# Changing a nanobody's side chains against NusB

The target is transcription antitermination protein NusB from an Alphaproteobacteria bacterium.

Target sequence: MTTPGASEAALLGARGMARLCAVQALYQIEISGANFRPVIDEFIGFRMGGEIDEGSEDRADPDFFRDVVSGVDARDAEIAEAVETALVEGWSYTRLDTTLRQILRAATYELIARIDVPARVVINEYIELTAAFFEGPEPGFVNAVLDRLGRVYRSGEMMNLNDVPAGSSQT

Starting nanobody, numbered sequentially along the chain: EVKLVESGGGLVQPGGSLRLSCAASGSTSDILMMGWYRQTPGKQRDLVADILFSGSTNYGDSVKGRFTISRDNTKNTVYLQMNSLKPEDTAVYYCYGVTADFTRYWGQGTQVTVSS

Every structure and binding effect described here is predicted by computation, and none has been measured.

## Candidate 1: L52E

The starting binder has no reliable placement on NusB, so the contacts of its CDR2 residue Leu52 are unknown. If L52E is introduced, the predicted verdict for binding is impairment. The placement stays uncertain, leaving no contacts to explain the loss, and the starting design remains the current lead.

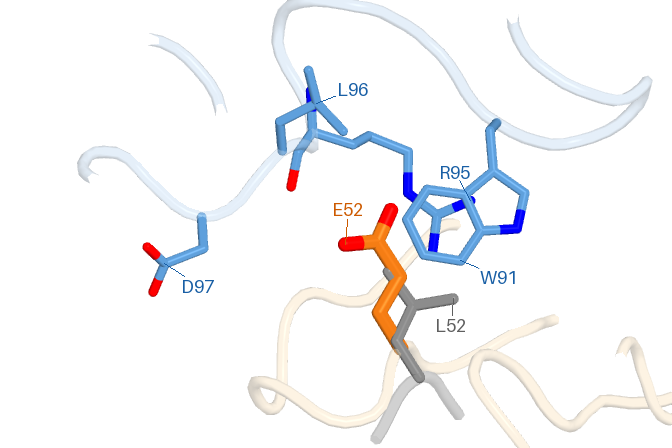
L52E with target Trp91, Arg95, Leu96 and Asp97, showing the old side chain in gray, the new one in orange and target residues in blue. Dashes in these pictures mark polar contacts in a single prediction; the text follows the consensus of the predictions, so the two can differ.

## Candidate 2: L32E+F53L+A100L

These changes replace binder Leu32, Phe53 and Ala100, one in each CDR and all without known partners. Carrying them, the binder is predicted to bind less well than the current lead. The complex remains unresolved, and no single change can be blamed.

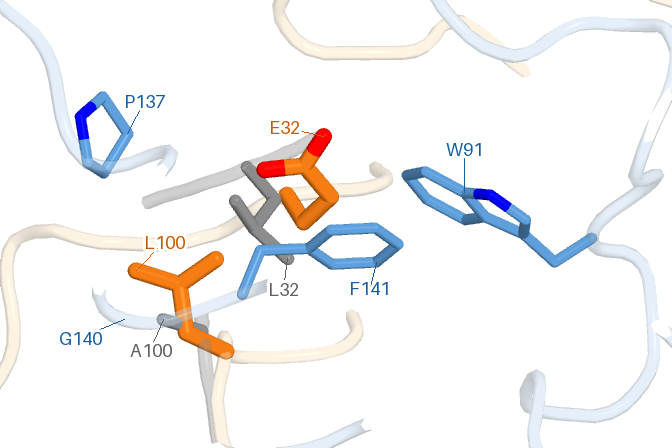
A100L and L32E with target Trp91, Pro137, Gly140 and Phe141.

## Candidate 3: S56E

Ser56 in CDR2, whose contacts are also unknown, becomes a longer, acidic glutamate. With S56E, predicted binding holds roughly steady. There is still no dependable interface to interpret, and the change is not kept.

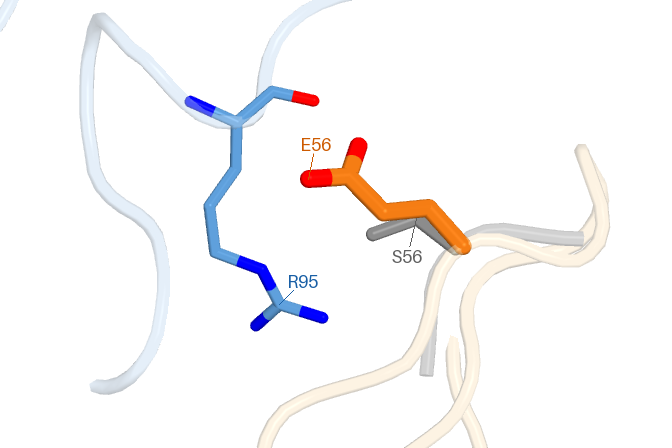
S56E with target Arg95.

## Candidate 4: L32F

Leu32 in CDR1, with no established contacts, becomes an aromatic phenylalanine. Introducing L32F greatly raises the binder's predicted affinity, making this candidate the current lead. The nanobody now has a defined placement, with its Phe32 against target Trp91, Leu100, Pro137, Glu138 and Phe141. A broad, flat ring probably fills this largely hydrophobic site better than branched leucine.

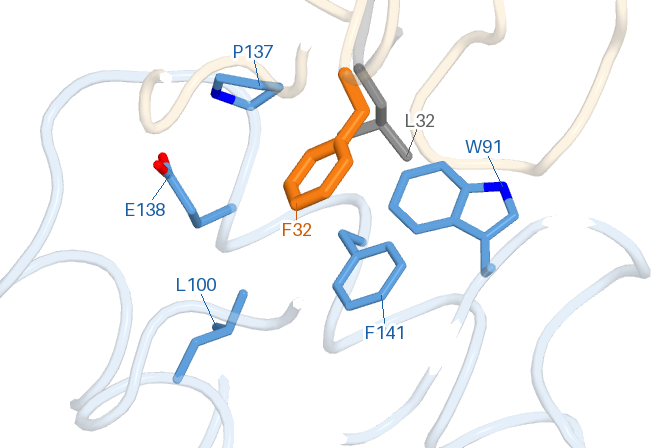
L32F with target Trp91, Leu100, Pro137, Glu138 and Phe141.

## Candidate 5: L52E

In the current lead, Leu52 rests against target Trp91 and Arg95. If L52E is introduced here, the computed verdict is severe impairment. The binder loses its defined placement. Glutamate apparently cannot make up for leucine's nonpolar contacts in this background, even with a target arginine nearby.

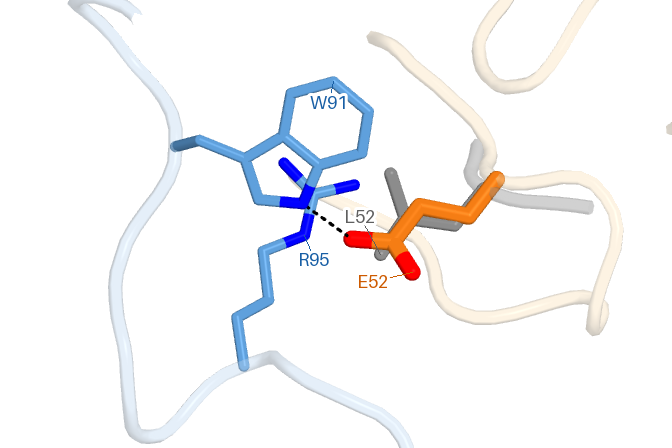
L52E with target Trp91 and Arg95.

## Candidate 6: S29T+I31V+F53Q

Ser29 and Ile31 in CDR1 only graze target Pro137, while Phe53 in CDR2 lies against target Gly136 and Pro137. Carrying S29T+I31V+F53Q, the binder falls far below the current lead in modelled binding. Its placement becomes uncertain. Losing the ring beside the proline is a plausible cause, but the changes are not tested separately.

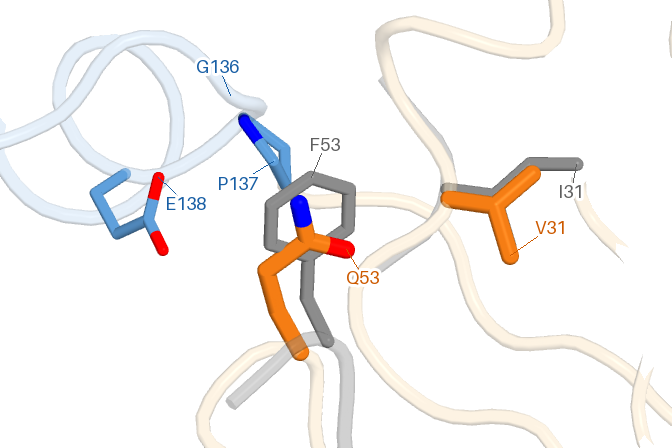
F53Q and I31V with target Gly136, Pro137 and Glu138.

## Candidate 7: I51R

Ile51 in CDR2 makes only glancing contact with target Arg95. With I51R, predicted binding weakens sharply. No new contacts can be assigned. The added positive charge may repel that arginine, or the nanobody may need isoleucine to support its loop.

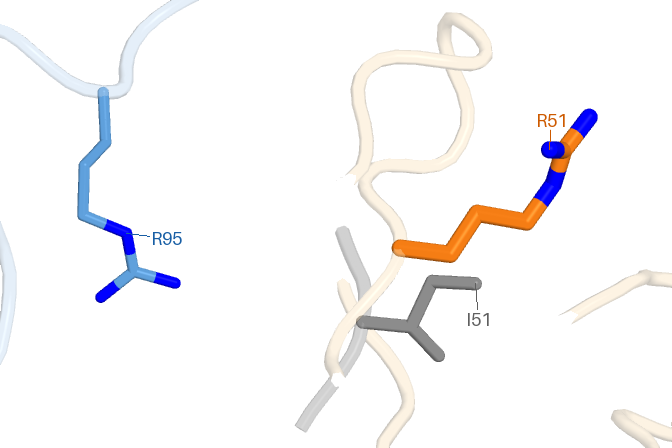
I51R with target Arg95.

## Candidate 8: L52I+S56T+N58F

All three CDR2 residues meet target Arg95: Leu52 leans on it and on target Trp91, Ser56 hydrogen-bonds to it through the binder's backbone, and Asn58 brushes it. Introducing L52I+S56T+N58F greatly lowers the expected affinity. The complex is no longer well defined. Altered branching and added bulk may crowd the arginine, though the individual effects are unknown.

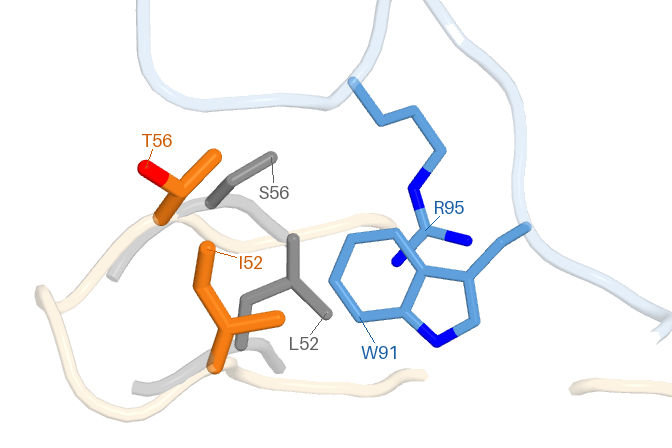
L52I and S56T with target Trp91 and Arg95.

## Candidate 9: L52E+F53Y+F102M

In CDR2, Leu52 contacts target Trp91 and Arg95, and Phe53 contacts target Gly136 and Pro137. Phe102 in CDR3 sits among target Leu87, Val88, Trp91, Phe141, Ala144, Val145 and Arg148. If L52E+F53Y+F102M is introduced, the predicted verdict is improvement, and all three changes enter the current lead.

Binder Glu52 lies against target Leu96 and Asp97 and hydrogen-bonds to the latter's backbone, despite their like charges. Binder Tyr53 keeps its predecessor's partners, and Met102 keeps all but target Trp91. Elsewhere, target Arg95 loses its bond to binder Ser56 but gains a hydrogen bond from framework Tyr37 and contact with framework Leu47, while binder Ser54 reaches target Phe134.

Since L52E alone is unfavorable, its companions may let the interface settle in a way that accommodates glutamate. The gain belongs to the combination.

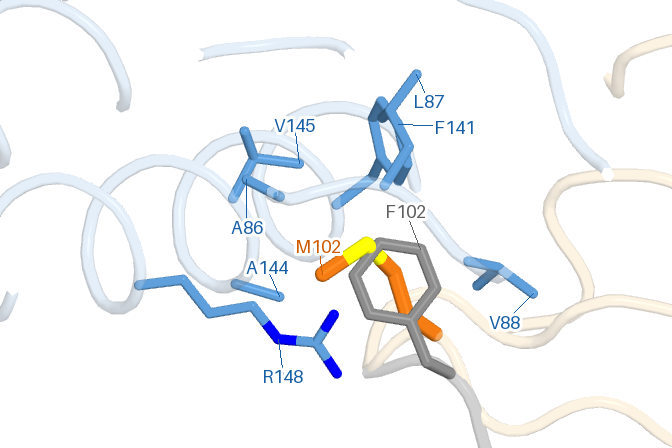
F102M with target Ala86, Leu87, Val88, Phe141, Ala144, Val145 and Arg148.

## Candidate 10: S56E

Binder Ser56 now rests against target Asp97. Carrying S56E, the binder is strongly impaired in predicted binding relative to the current lead. The glutamate brings negative charge close to that aspartate, and binder Tyr37 and Asn58 lose their hydrogen bonds to target Arg95. Repulsion is the likely cause; the starting design, which tolerates this change, may have no settled interface to disrupt.

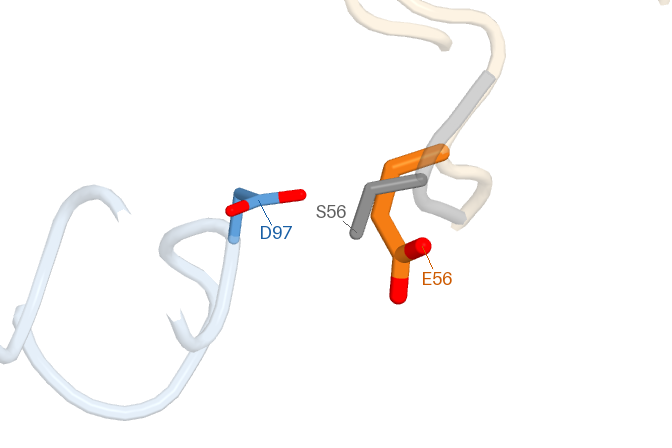
S56E with target Asp97.

## Candidate 11: D50E

Asp50 in CDR2 forms a salt bridge with target Arg95. With D50E, computed binding weakens. The glutamate keeps the bridge and adds both packing and a hydrogen bond with target Trp91, so the contacts do not explain the result. Holding a longer side chain in place may carry a cost.

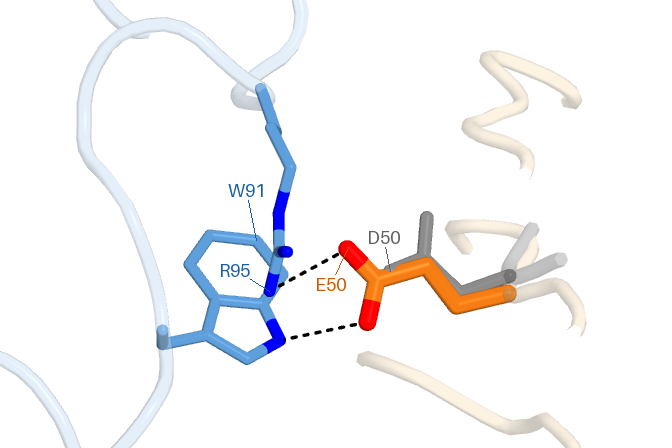
D50E with target Trp91 and Arg95.

## Candidate 12: E52G

Binder Glu52 touches target Leu96 and Asp97, bonding to the aspartate's backbone while sitting near its charge. Introducing E52G lowers the predicted affinity. Glycine makes no lasting target contact, although binder Ser54 gains a hydrogen bond to target Glu138. In this background, glutamate's contacts seem to outweigh its charge penalty.

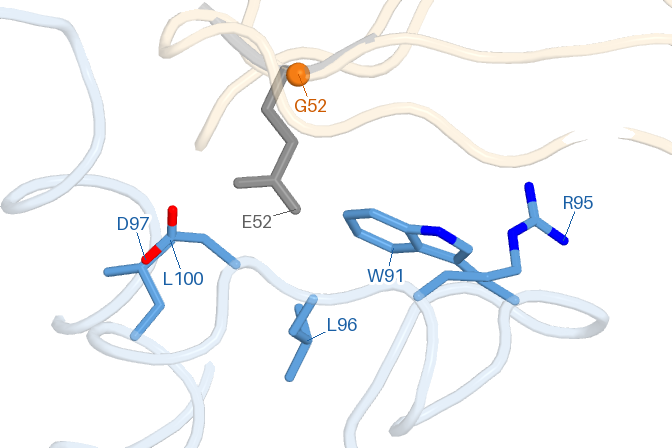
E52G with target Trp91, Arg95, Leu96, Asp97 and Leu100.

## Candidate 13: F32L

Binder Phe32 nestles among target Trp91, Leu100, Pro137, Glu138 and Phe141. If F32L restores the original leucine, the modelled verdict is a large impairment. Leucine no longer reaches target Leu100. Binder Tyr37 and Leu47 also lose their interactions with target Arg95, and binder Glu52 loses its packing against target Leu96, suggesting that the ring positions the wider interface.

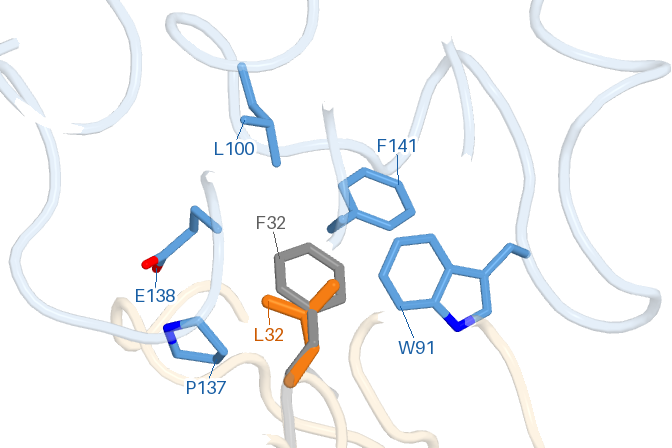
F32L with target Trp91, Leu100, Pro137, Glu138 and Phe141.

## Candidate 14: F32Y

This change adds a hydroxyl to binder Phe32, whose neighbors include target Trp91, Leu100 and Phe141. Carrying F32Y, the binder is expected to bind far more weakly than the current lead. It can no longer be placed reliably. The site probably lacks either room or a hydrogen-bond partner for the polar tip.

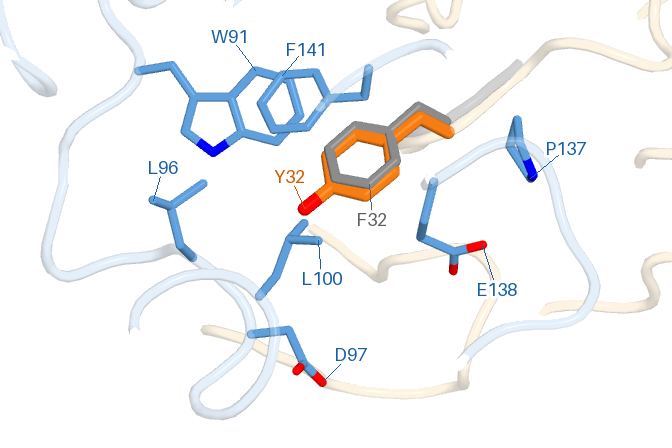
F32Y with target Trp91, Leu96, Asp97, Leu100, Pro137, Glu138 and Phe141.

## Candidate 15: D30G

Asp30 in CDR1 only skims target Pro137. With D30G, predicted binding weakens. Glycine retains that light touch, but binder Tyr37 loses its bond to target Arg95, and binder Ala100 loses its packing against target Phe141. A more flexible CDR1 may loosen contacts some distance away.

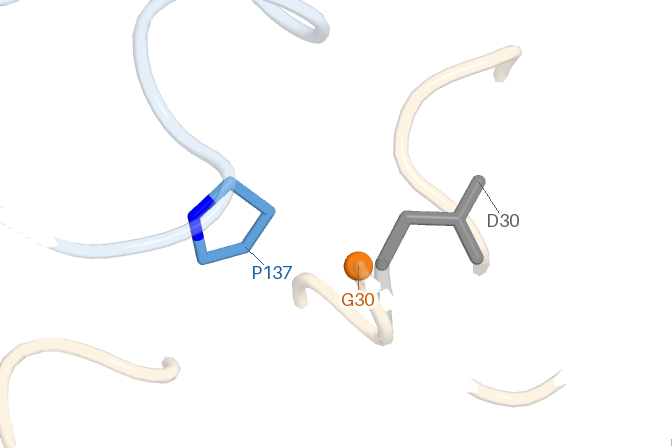
D30G with target Pro137.

## Candidate 16: R104E

Arg104 in CDR3 lies against target Val88 and hydrogen-bonds to the backbone of target Glu89. Introducing R104E greatly raises the computed affinity, and the change joins the current lead. Glutamate keeps the valine contact and gives up the backbone bond, while binder Tyr96 gains packing and a hydrogen bond with target Trp91. The benefit may therefore be indirect, with a shorter side chain letting CDR3 seat better.

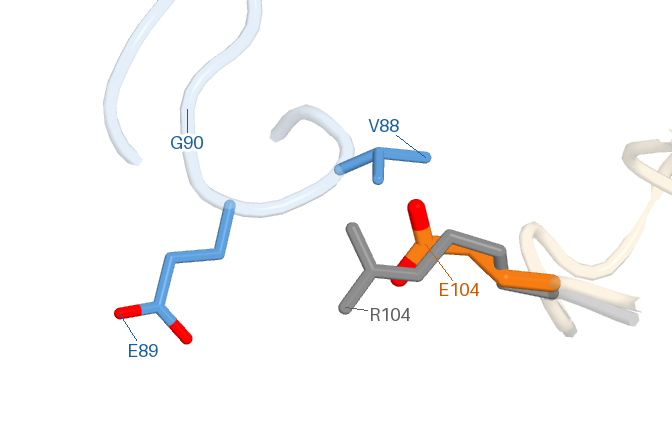
R104E with target Val88, Glu89 and Gly90.

## Candidate 17: S54L

Ser54 in CDR2 touches target Phe134 and uses its own backbone to hydrogen-bond to target Glu138. If S54L is introduced, the predicted verdict is a steep loss of binding. The complex becomes too uncertain to read. Leucine may be too bulky, or the loop may depend on serine's hydroxyl.

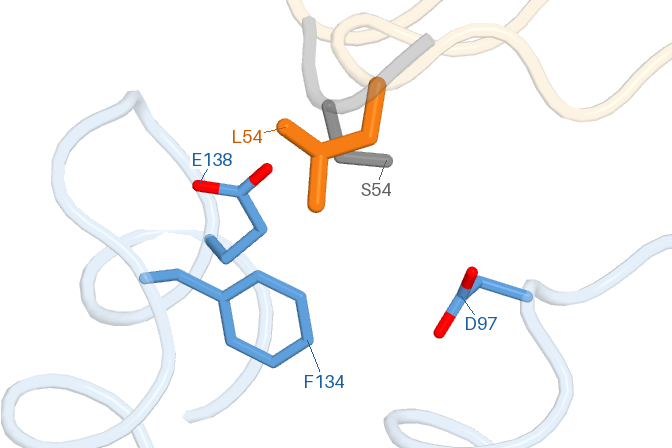
S54L with target Asp97, Phe134 and Glu138.

## Candidate 18: S54A

Alanine removes just the hydroxyl from binder Ser54, beside target Phe134 and Glu138. With S54A, modelled binding weakens greatly. Alanine still touches the phenylalanine, but the backbone bond to the glutamate disappears, and binder Phe32 loses a contact with target Leu96. Bulk cannot explain both replacements, so the hydroxyl probably helps shape the loop.

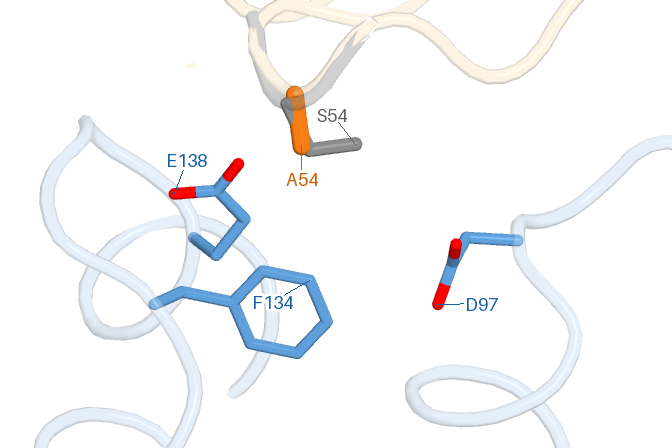
S54A with target Asp97, Phe134 and Glu138.

## The final design and what NusB wants from a binder

The best design is candidate 16, which carries L32F+L52E+F53Y+F102M+R104E. It has a confidently modelled interface and far better predicted binding than the start.

Final sequence: EVKLVESGGGLVQPGGSLRLSCAASGSTSDIFMMGWYRQTPGKQRDLVADIEYSGSTNYGDSVKGRFTISRDNTKNTVYLQMNSLKPEDTAVYYCYGVTADMTEYWGQGTQVTVSS

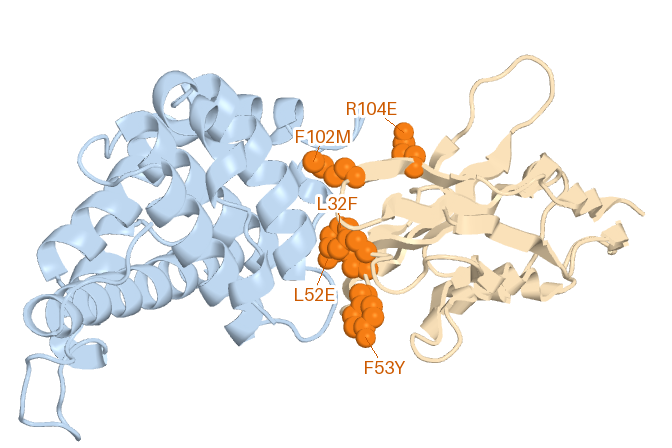
The whole final complex, with the target in pale blue, the binder in pale orange and side chains that differ from the start as orange spheres.

The predictions favor phenylalanine at binder position 32, seated among target Trp91, Leu96, Leu100 and Phe141. CDR3 extends this nonpolar coverage, with its Tyr96 on target Trp91 and its Met102 between target Val88 and the helix bearing Phe141. At binder position 104, glutamate is strongly preferred to arginine.

Around target Arg95, the favored arrangement is a salt bridge from binder Asp50, supported by hydrogen bonds from binder Tyr37 and Asn58. CDR2 does best with small, polar serines at positions 54 and 56. Binder Glu52, Tyr53 and Met102 are favored as a set.

In the binder, the predictions argue against leucine or tyrosine at 32, glycine at 30 or 52, a longer acid at 50, arginine at 51 and nonpolar replacements at 54. Negative charge needs particular care near target Asp97: glutamate is disfavored at binder position 56, and is accommodated at 52 only alongside its companion changes.